# Fitting a nanobody to a mycobacterial oxidoreductase

An exposed strand flanked by charged loops poses a mixed chemical problem: a binder must pair with backbone groups, cover nonpolar side chains and replace the water around any charge it buries. Here that site belongs to an oxidoreductase from Mycobacteriaceae.

Target: MLDEFDLARLGELPQIEITTPQSHGSPVQRGPSVRTVLDAAGAADIRSVRIEGSDPAQTLTAAELTDRVVLSFTKRDTVKLAAADLDRDRWVRDVQTVVVNP

Starting nanobody: QVQLQESGGGLVQAGGSLRLSCAASGGTISRYTMGWFRQAPGKEREFVAASSGRGLILYYADSVRGRFTISRDNAKNTVYLEMNSLKPEDTAVYYCAAPKRGGGISSRPSDYAFWGQGTQVTVSS

Modelled complex:
């Protein structure tokens, strides 16, 4: 398995579905929540998380990281940061890095 | 099986910078989470930073955030720890580590199976 930590491990975590009417494409986002990813990684004392990808980086506080903020799988084997409670301009496509406590 | 060797430690004045390297052999680090830990005299080994296999997740201990940067060069099979604004409290032996193949990012030393021999960092006031 070539990249089993990043993409494969994300796929092995509990998945949730959310509906996001602000999406330009599919209104359904499916993937692990960011909280699930960080819990599985053993991260503790999370104050904030910076999400980096092809859109401008977004820093979310612990309060903003509800269990419905997801890394949503796309058809191109990428993930994007998405949530119904985040304005679309705070979404991040093609997420490459999640920085805990930047 | 993966073998790890740290280098780049030394004596530095407070406020200074060092870059540690961890060269891996016997395996390709792109398939491994890589972590940095440190141990001061009389203390338990403590987490410093970790990077997932392709760098998706970077995780820093609160004590080093904003000052230390973990990075990797998978083509050179090497992980780095860039340490800036060093304080005397950063004095320790620094270890790089990797879990069993397939293991995830973690701040717990017990989750890591392969360890380097360590490199000493001493920060003088």
């Amino acid at each position: 398995m070539l990249d089993e930590f990043d993409l494969a491990r994300l796929g092995e975590l509990p998945q949730i579905e959310i509906t996001t009417p602000q999406s330009h494409g599919s209104p359904v986002q499916r993937g692990p929540s960011v909280r699930t990813v960080l819990d599985a990684a053993g991260a503790a004392d999370i104050r904030s998380v910076r999400i980096e990808g092809s859109d401008p980086a977004q820093t979310l506080t612990a309060a903003e990281l509800t269990d419905r903020v997801v890394l949503s799988f796309t058809k191109r084997d990428t993930v994007k940061l998405a949530a119904a409670d985040l304005d679309r301009d705070r979404w991040v496509r093609d997420v490459q890095t999640v920085v805990v406590n930047p | 099986q993966v073998q790890l060797q740290e280098s780049g430690g030394g004596l530095v004045q407070a406020g200074g910078s060092l870059r540690l390297s961890c060269a891996a052999s016997g395996g390709t680090i792109s398939r491994y989470t890589m972590g940095w830990f440190r141990q001061a005299p009389g203390k338990e080994r403590e987490f410093v930073a970790a990077s997932s296999g392709r760098g998706l997740i970077l995780y820093y201990a609160d004590s080093v955030r904003g000052r230390f940067t973990i990075s990797r060069d998978n083509a050179k099979n090497t992980v780095y720890l860039e340490m800036n604004s060093l304080k005397p409290e950063d004095t320790a032996v620094y270890y790089c580590a990797a879990p069993k193949r397939g293991g995830g990012i973690s701040s717990r030393p017990s989750d890591y199976a392969f360890w380097g021999q360590g490199t000493q960092v001493t920060v003088s006031s």

All structures and binding effects here are computed; none is measured. Numbering runs sequentially along each chain, without an antibody scheme, and residues are the binder's unless marked as the target's.

Initially, CDR2 pairs with the strand at target V98 and V100, while R54 and D62 form salt bridges with target D3 and R47, respectively. Each mutant derives from the incumbent, the best design so far, and only improvements carry forward.

## The strand pairing and its surroundings

L58 hydrogen-bonds to the target strand and rests against target T97 and V99; G102, G103 and S106 make no steady contact. Is predicted binding weaker or stronger with L58D + G102T + G103R + S106T?

Result: Weaker. No reliable placement emerges. Aspartate may suit the nonpolar surface poorly, but its effect is not isolated.

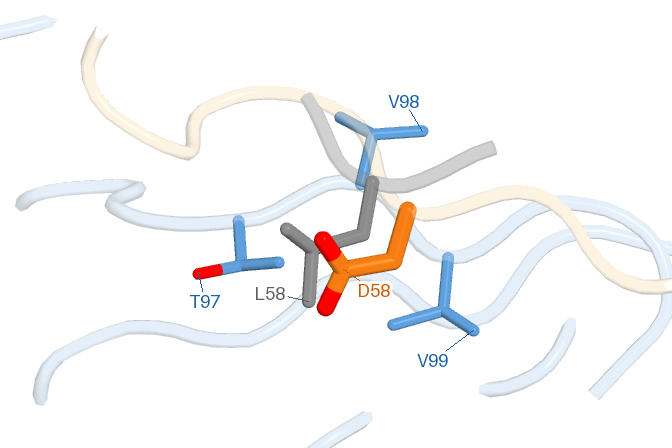
L58D, old side chain gray and new orange, with target T97, V98 and V99 in blue. Each close-up shows one of several predicted models, with close polar atoms joined by dashes; the description keeps to bonds found in a majority of the models.

R54 meets target D3 and D6, L58 pairs with the strand, and Y32 and S107 lack steady partners. Does Y32Q + R54Q + L58P + S107R undermine the incumbent's predicted binding?

Result: Yes, severely. The binder's position becomes uncertain. Proline lacks a backbone NH for strand pairing and glutamine cannot form a salt bridge; either could contribute.

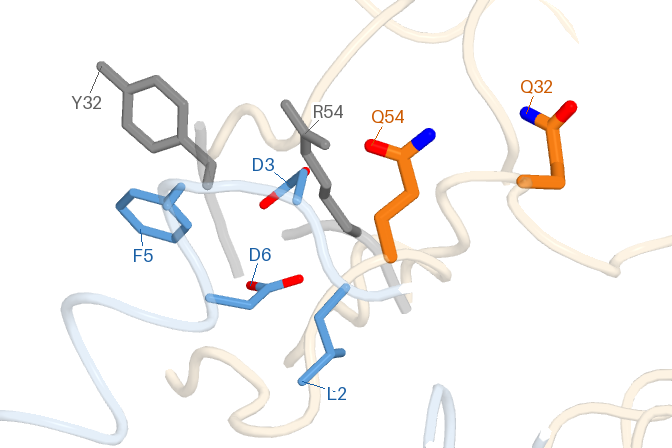
R54Q and Y32Q with target L2, D3, F5 and D6.

Does L58W alone, replacing the leucine against target T97 and V99, reduce predicted affinity?

Result: Yes, sharply. The model finds no convincing complex. Tryptophan may be too bulky to let the backbones meet.

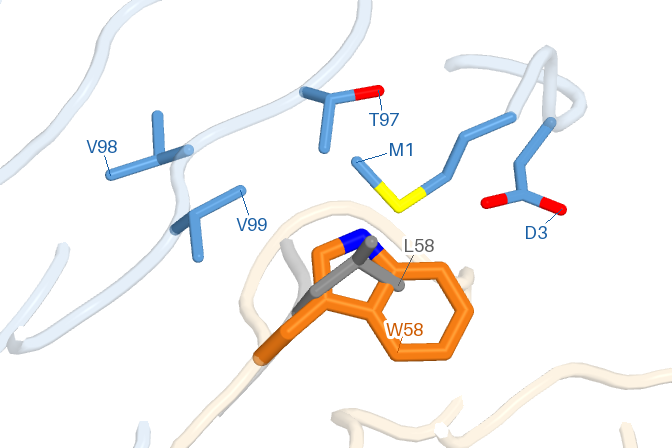
L58W with target M1, D3, T97, V98 and V99.

L56 touches target L10 and bonds backbone to backbone with target V98. Is the L56P mutant expected to bind worse?

Result: Yes, far worse. Its placement is unresolved, plausibly because proline constrains the backbone and removes a hydrogen-bond donor in the pairing segment.

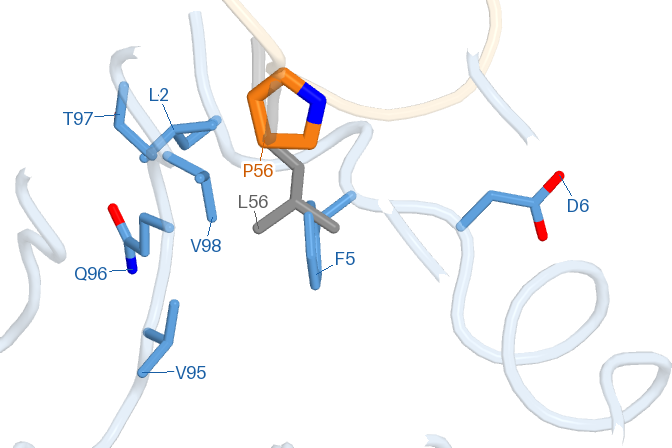
L56P with target L2, F5, D6 and V95 through V98.

R31 grazes target F5, I57 contacts target V98, L58 lies against target T97 and V99, and G104 has no steady partner. Weaker or stronger in prediction: R31F + I57V + L58F + G104N?

Result: Much weaker. No dependable arrangement appears. An aromatic residue at 58 may again crowd the strand, though the other changes could share responsibility.

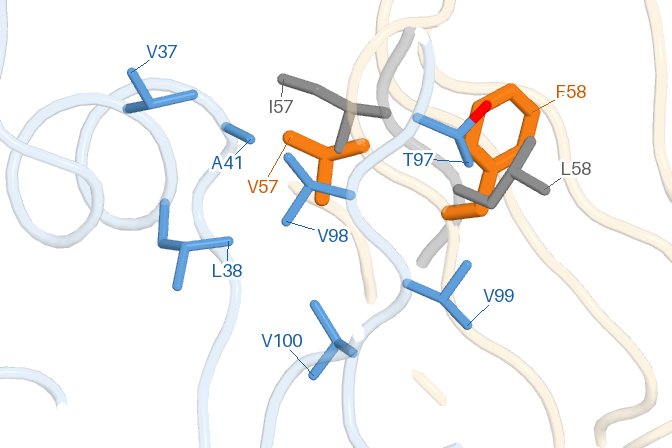
L58F and I57V with target V37, L38, A41 and T97 through V100.

S52 has no lasting target contact. Does S52N undermine the incumbent's modelled binding?

Result: Yes, it does. The binder cannot be placed reliably, and serine's contacts offer no explanation.

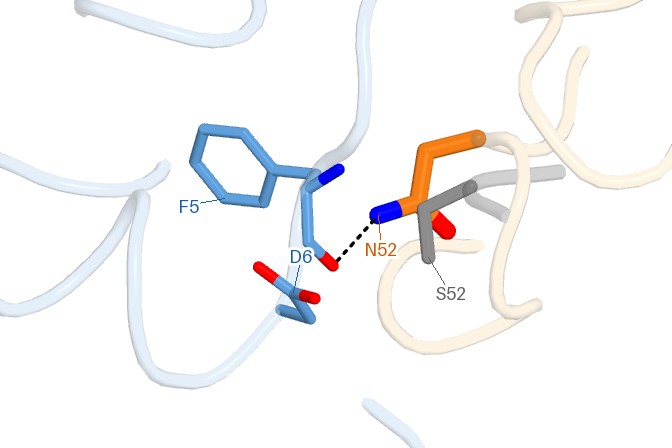
S52N with target F5 and D6.

S106, in CDR3, also lacks a steady partner. Does S106T reduce predicted affinity?

Result: Yes, it reduces it. Threonine merely brushes target A41, which does not explain the loss.

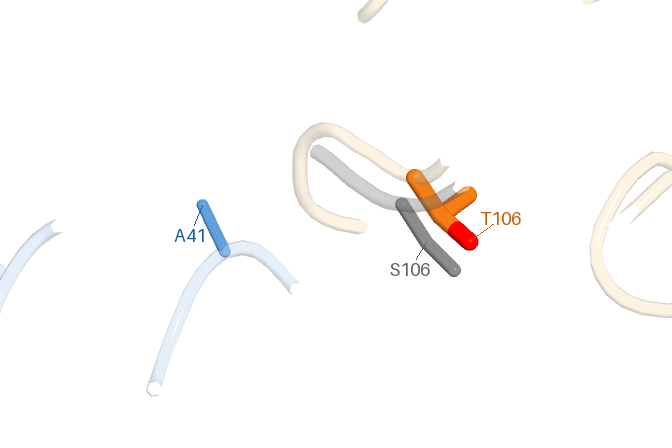
S106T with target A41.

L58 covers target T97 and V99 along the paired strand. Is the L58I mutant expected to bind worse?

Result: No, better, and it becomes the incumbent. Isoleucine keeps those contacts, while the backbone of framework Y60 gains hydrogen bonds to target V100 and N101. Branching nearer the backbone favors extended conformations, which may help lengthen the pairing.

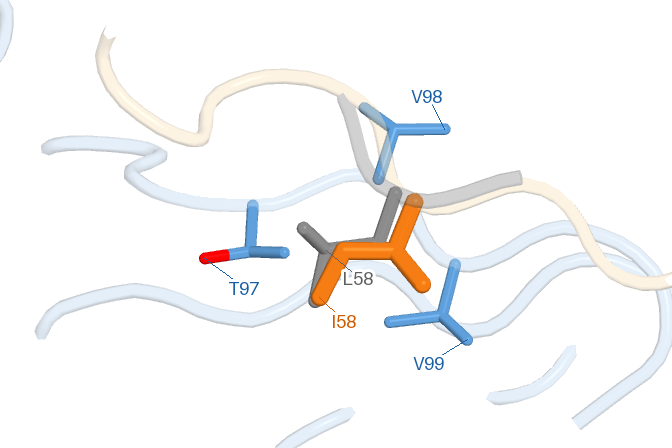
L58I with target T97, V98 and V99.

## CDR2 and the target's N-terminal loop

R54 forms a salt bridge with target D3. Is computed binding weaker or stronger with R54H?

Result: Weaker. Histidine rests against target D6, the binder shifts, and Y60 loses its new hydrogen bonds. Mostly neutral histidine probably cannot replace arginine's charge beside this acidic loop.

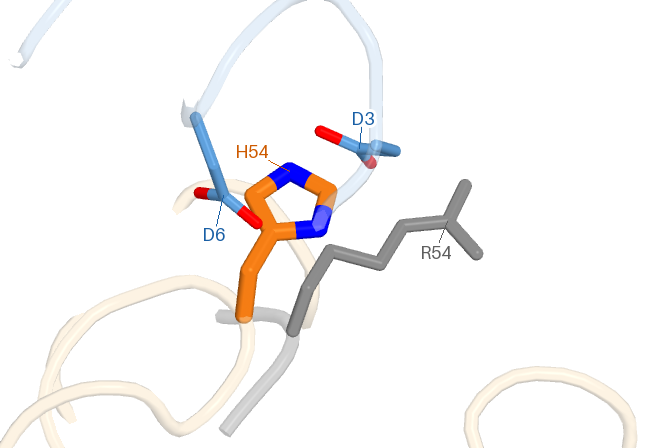
R54H with target D3 and D6.

I57 lightly contacts target V37, A41 and V98. Does I57N undermine the incumbent's predicted binding?

Result: Yes, severely. No trustworthy placement remains. Light as the contacts are, these nonpolar surroundings probably accommodate an amide poorly.

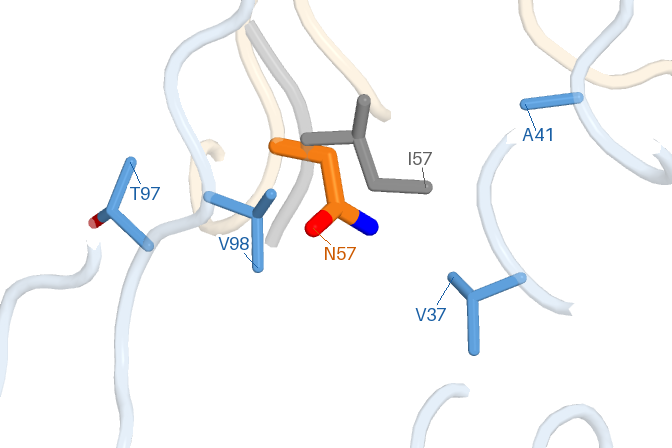
I57N, overlaid on the incumbent's pose, with target V37, A41, T97 and V98.

L56 now touches target L2 and still pairs with target V98. Does L56S reduce predicted affinity?

Result: No, it raises it greatly, and L56S joins L58I in the incumbent. The binder shifts but keeps the pairing with target V98. S56 hydrogen-bonds to target E4 and the backbone of target F5; S52 and the G53 backbone also engage target E4. A small hydroxyl side chain seems to let CDR2 gather hydrogen-bond donors around that carboxylate.

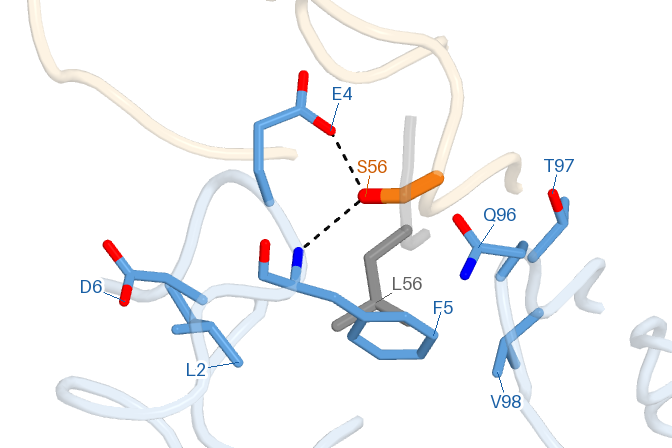
L56S with target L2, E4, F5, D6 and Q96 through V98.

The G53 and R54 backbones bond to target E4, G55 skims target E4 and T97, and S107 grazes target G42. Is G53L + R54P + G55S + S107E expected to bind worse?

Result: Yes, far worse. The binder moves, P54 meets target L10, and S52 and S56 lose their bonds to target E4. Replacing flexible glycines and introducing proline probably reshapes the turn, although no change is isolated.

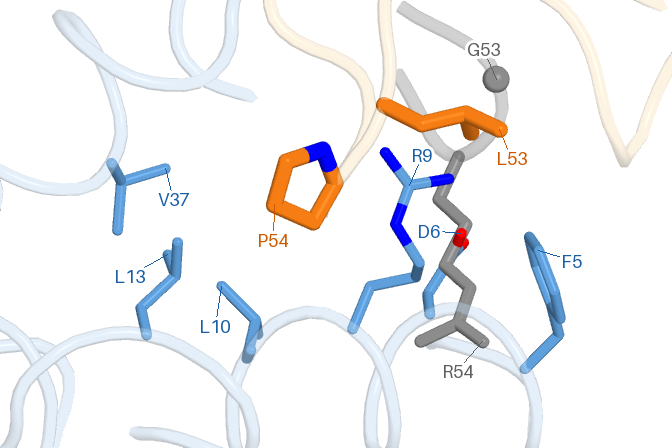
R54P and G53L, the incumbent overlaid on the new pose, with target F5, D6, R9, L10, L13 and V37.

S52 hydrogen-bonds to target E4 and the backbone of target D3. Weaker or stronger in prediction: the binder with S52G?

Result: Weaker. Glycine makes no steady contact, and S56 also loses a hydrogen bond to target E4, suggesting that the serines work together.

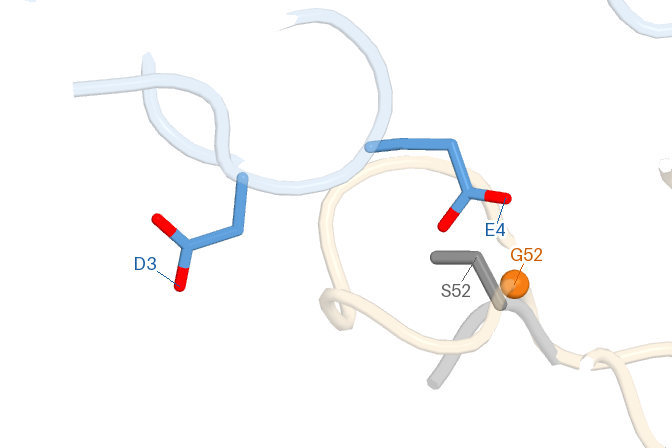
S52G with target D3 and E4.

## Across the CDR2 and CDR3 face

I58 pairs with the strand and touches target V99; T28, P99 and K100 make no steady contact. Does T28D + I58L + P99A + K100P undermine the incumbent's predicted binding?

Result: No, it builds on it, and all four changes carry forward. Restored L58 makes the same contacts as isoleucine. The G102 backbone gains a bond to target D3 and I105 settles against target A41, while S52 releases target D3. The changes at 99 and 100 may reposition CDR3, but no single change can claim the gain.

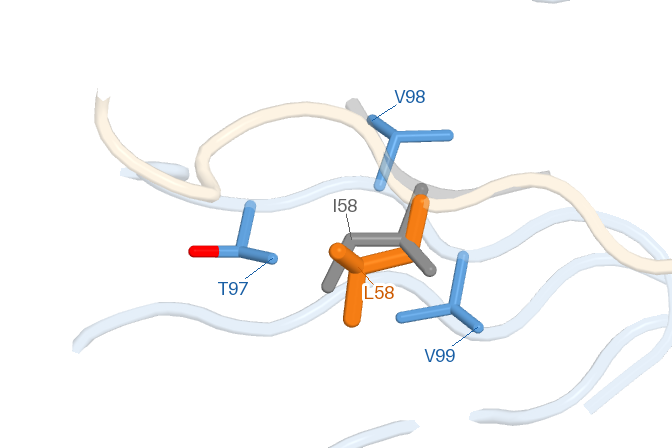
I58L with target T97, V98 and V99.

S56 hydrogen-bonds to target E4, F5 and V98. Does S56N reduce computed affinity?

Result: Yes, it reduces it. Asparagine retains target F5 and V98, but positions 52, 53, 54 and 56 lose their bonds to target E4. The larger side chain probably disturbs that network, and a new salt bridge from R54 to target D6 apparently fails to compensate.

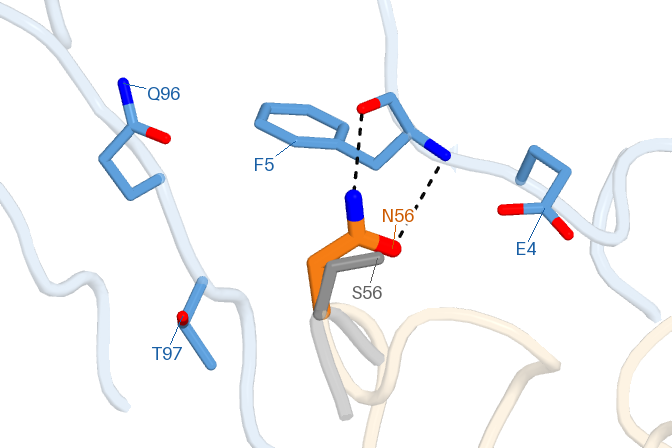
S56N with target E4, F5, Q96 and T97.

I57 now nestles against target L2, E4 and F5. Is the I57Q mutant expected to bind worse?

Result: Yes, far worse. The complex is poorly defined. As with asparagine, an amide seems a poor substitute for hydrocarbon here.

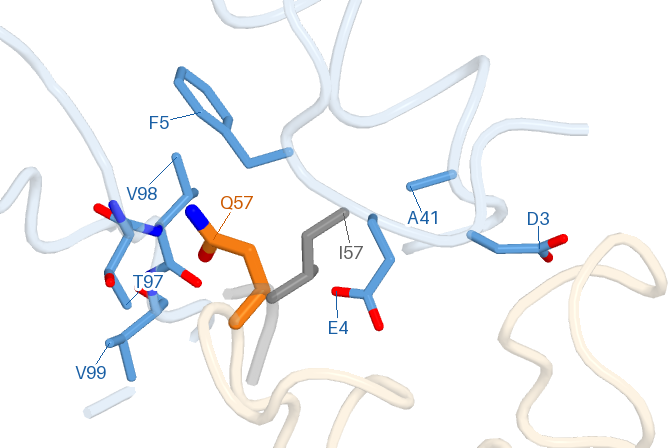
I57Q, overlaid on the incumbent's pose, with target D3 through F5, A41 and T97 through V99.

S52 and S56 bond to target E4, R101 brushes target D3, and I105 holds target A41. Is predicted binding weaker or stronger with S52V + S56K + R101L + I105T?

Result: Much weaker. The model settles on no clear arrangement. Losing both hydroxyls may dismantle the network around target E4 despite lysine's complementary charge, though the CDR3 changes could also matter.

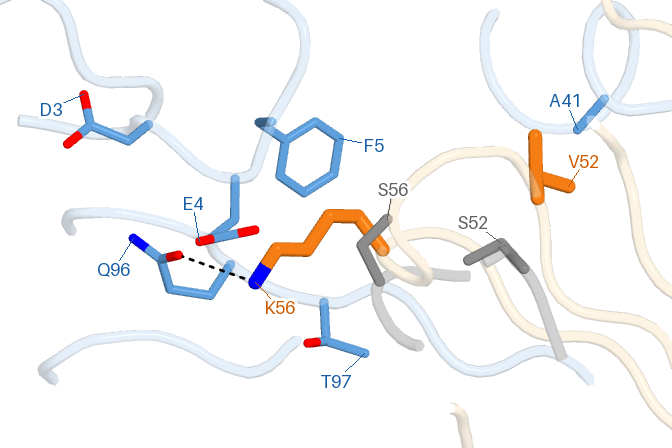
S56K and S52V with target D3, E4, F5, A41, Q96 and T97.

I57 contacts the target's N-terminal loop, Y59 meets target A43, A44 and V100, G102 bonds to target D3, and I105 engages target A41. Does I57K + Y59V + G102M + I105V undermine the incumbent's modelled binding?

Result: Yes, severely. No credible placement emerges. Lysine at 57 fits the pattern of unfavorable polar replacements, but the other changes also alter contacting residues.

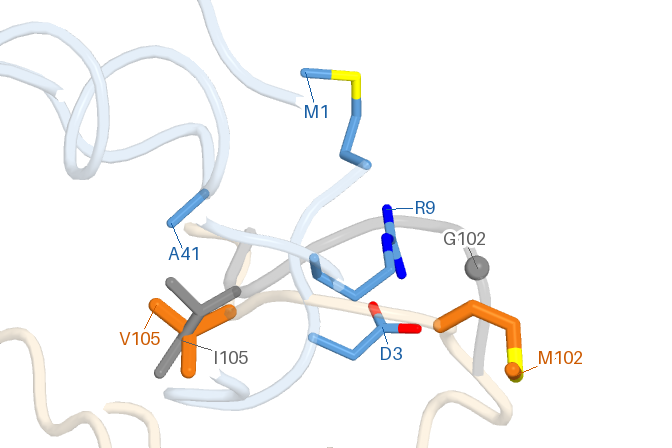
G102M and I105V, overlaid on the incumbent's pose, with target M1, D3, R9 and A41.

S52 hydrogen-bonds to target E4 in this incumbent. Does S52N reduce predicted affinity here?

Result: Yes, sharply. Asparagine finds no steady partner, and G53, R54 and S56 lose bonds to target E4. The penalty exceeds that of the earlier S52N mutant, plausibly because serine now supports a network.

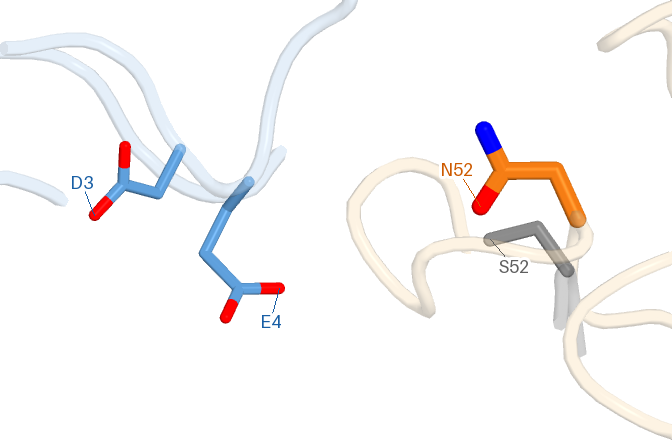
S52N with target D3 and E4.

## The whole interface

The best design carries T28D + L56S + P99A + K100P, with leucine restored at 58. Its interface is confidently modelled, and it is predicted to bind far better than the starting nanobody.

Final design: QVQLQESGGGLVQAGGSLRLSCAASGGDISRYTMGWFRQAPGKEREFVAASSGRGSILYYADSVRGRFTISRDNAKNTVYLEMNSLKPEDTAVYYCAAAPRGGGISSRPSDYAFWGQGTQVTVSS

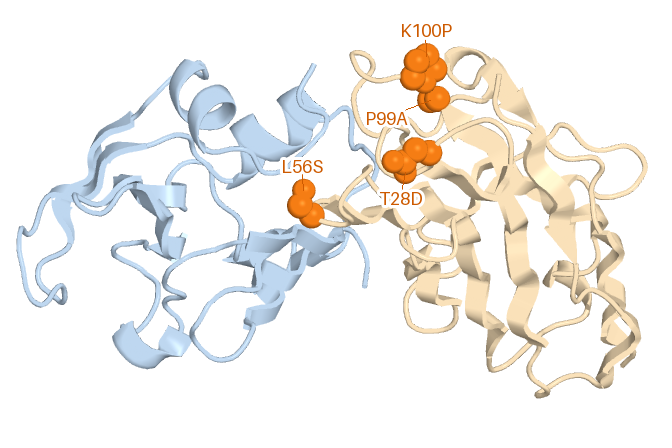
The final complex, target pale blue and binder pale orange, with side chains that differ from the start as orange spheres.

The predictions favor backbone pairing from binder positions 56, 58 and 60 to target V98 and V100. Position 58 suits leucine or isoleucine, while 57 prefers isoleucine to every polar replacement tried. Around target E4, they favor small hydroxyl side chains at 52 and 56, supported by the backbones of G53 and R54.

At the margins, Y59 covers target A43 and V100, D62 pairs with target R47, the G102 and G104 backbones bond to target D3, and I105 meets target A41. These positions are never varied alone, so their preferences are less certain.

The predictions argue against proline in the contacting stretch of CDR2, aromatic bulk at 58, polarity at 57, and replacing either serine beside target E4.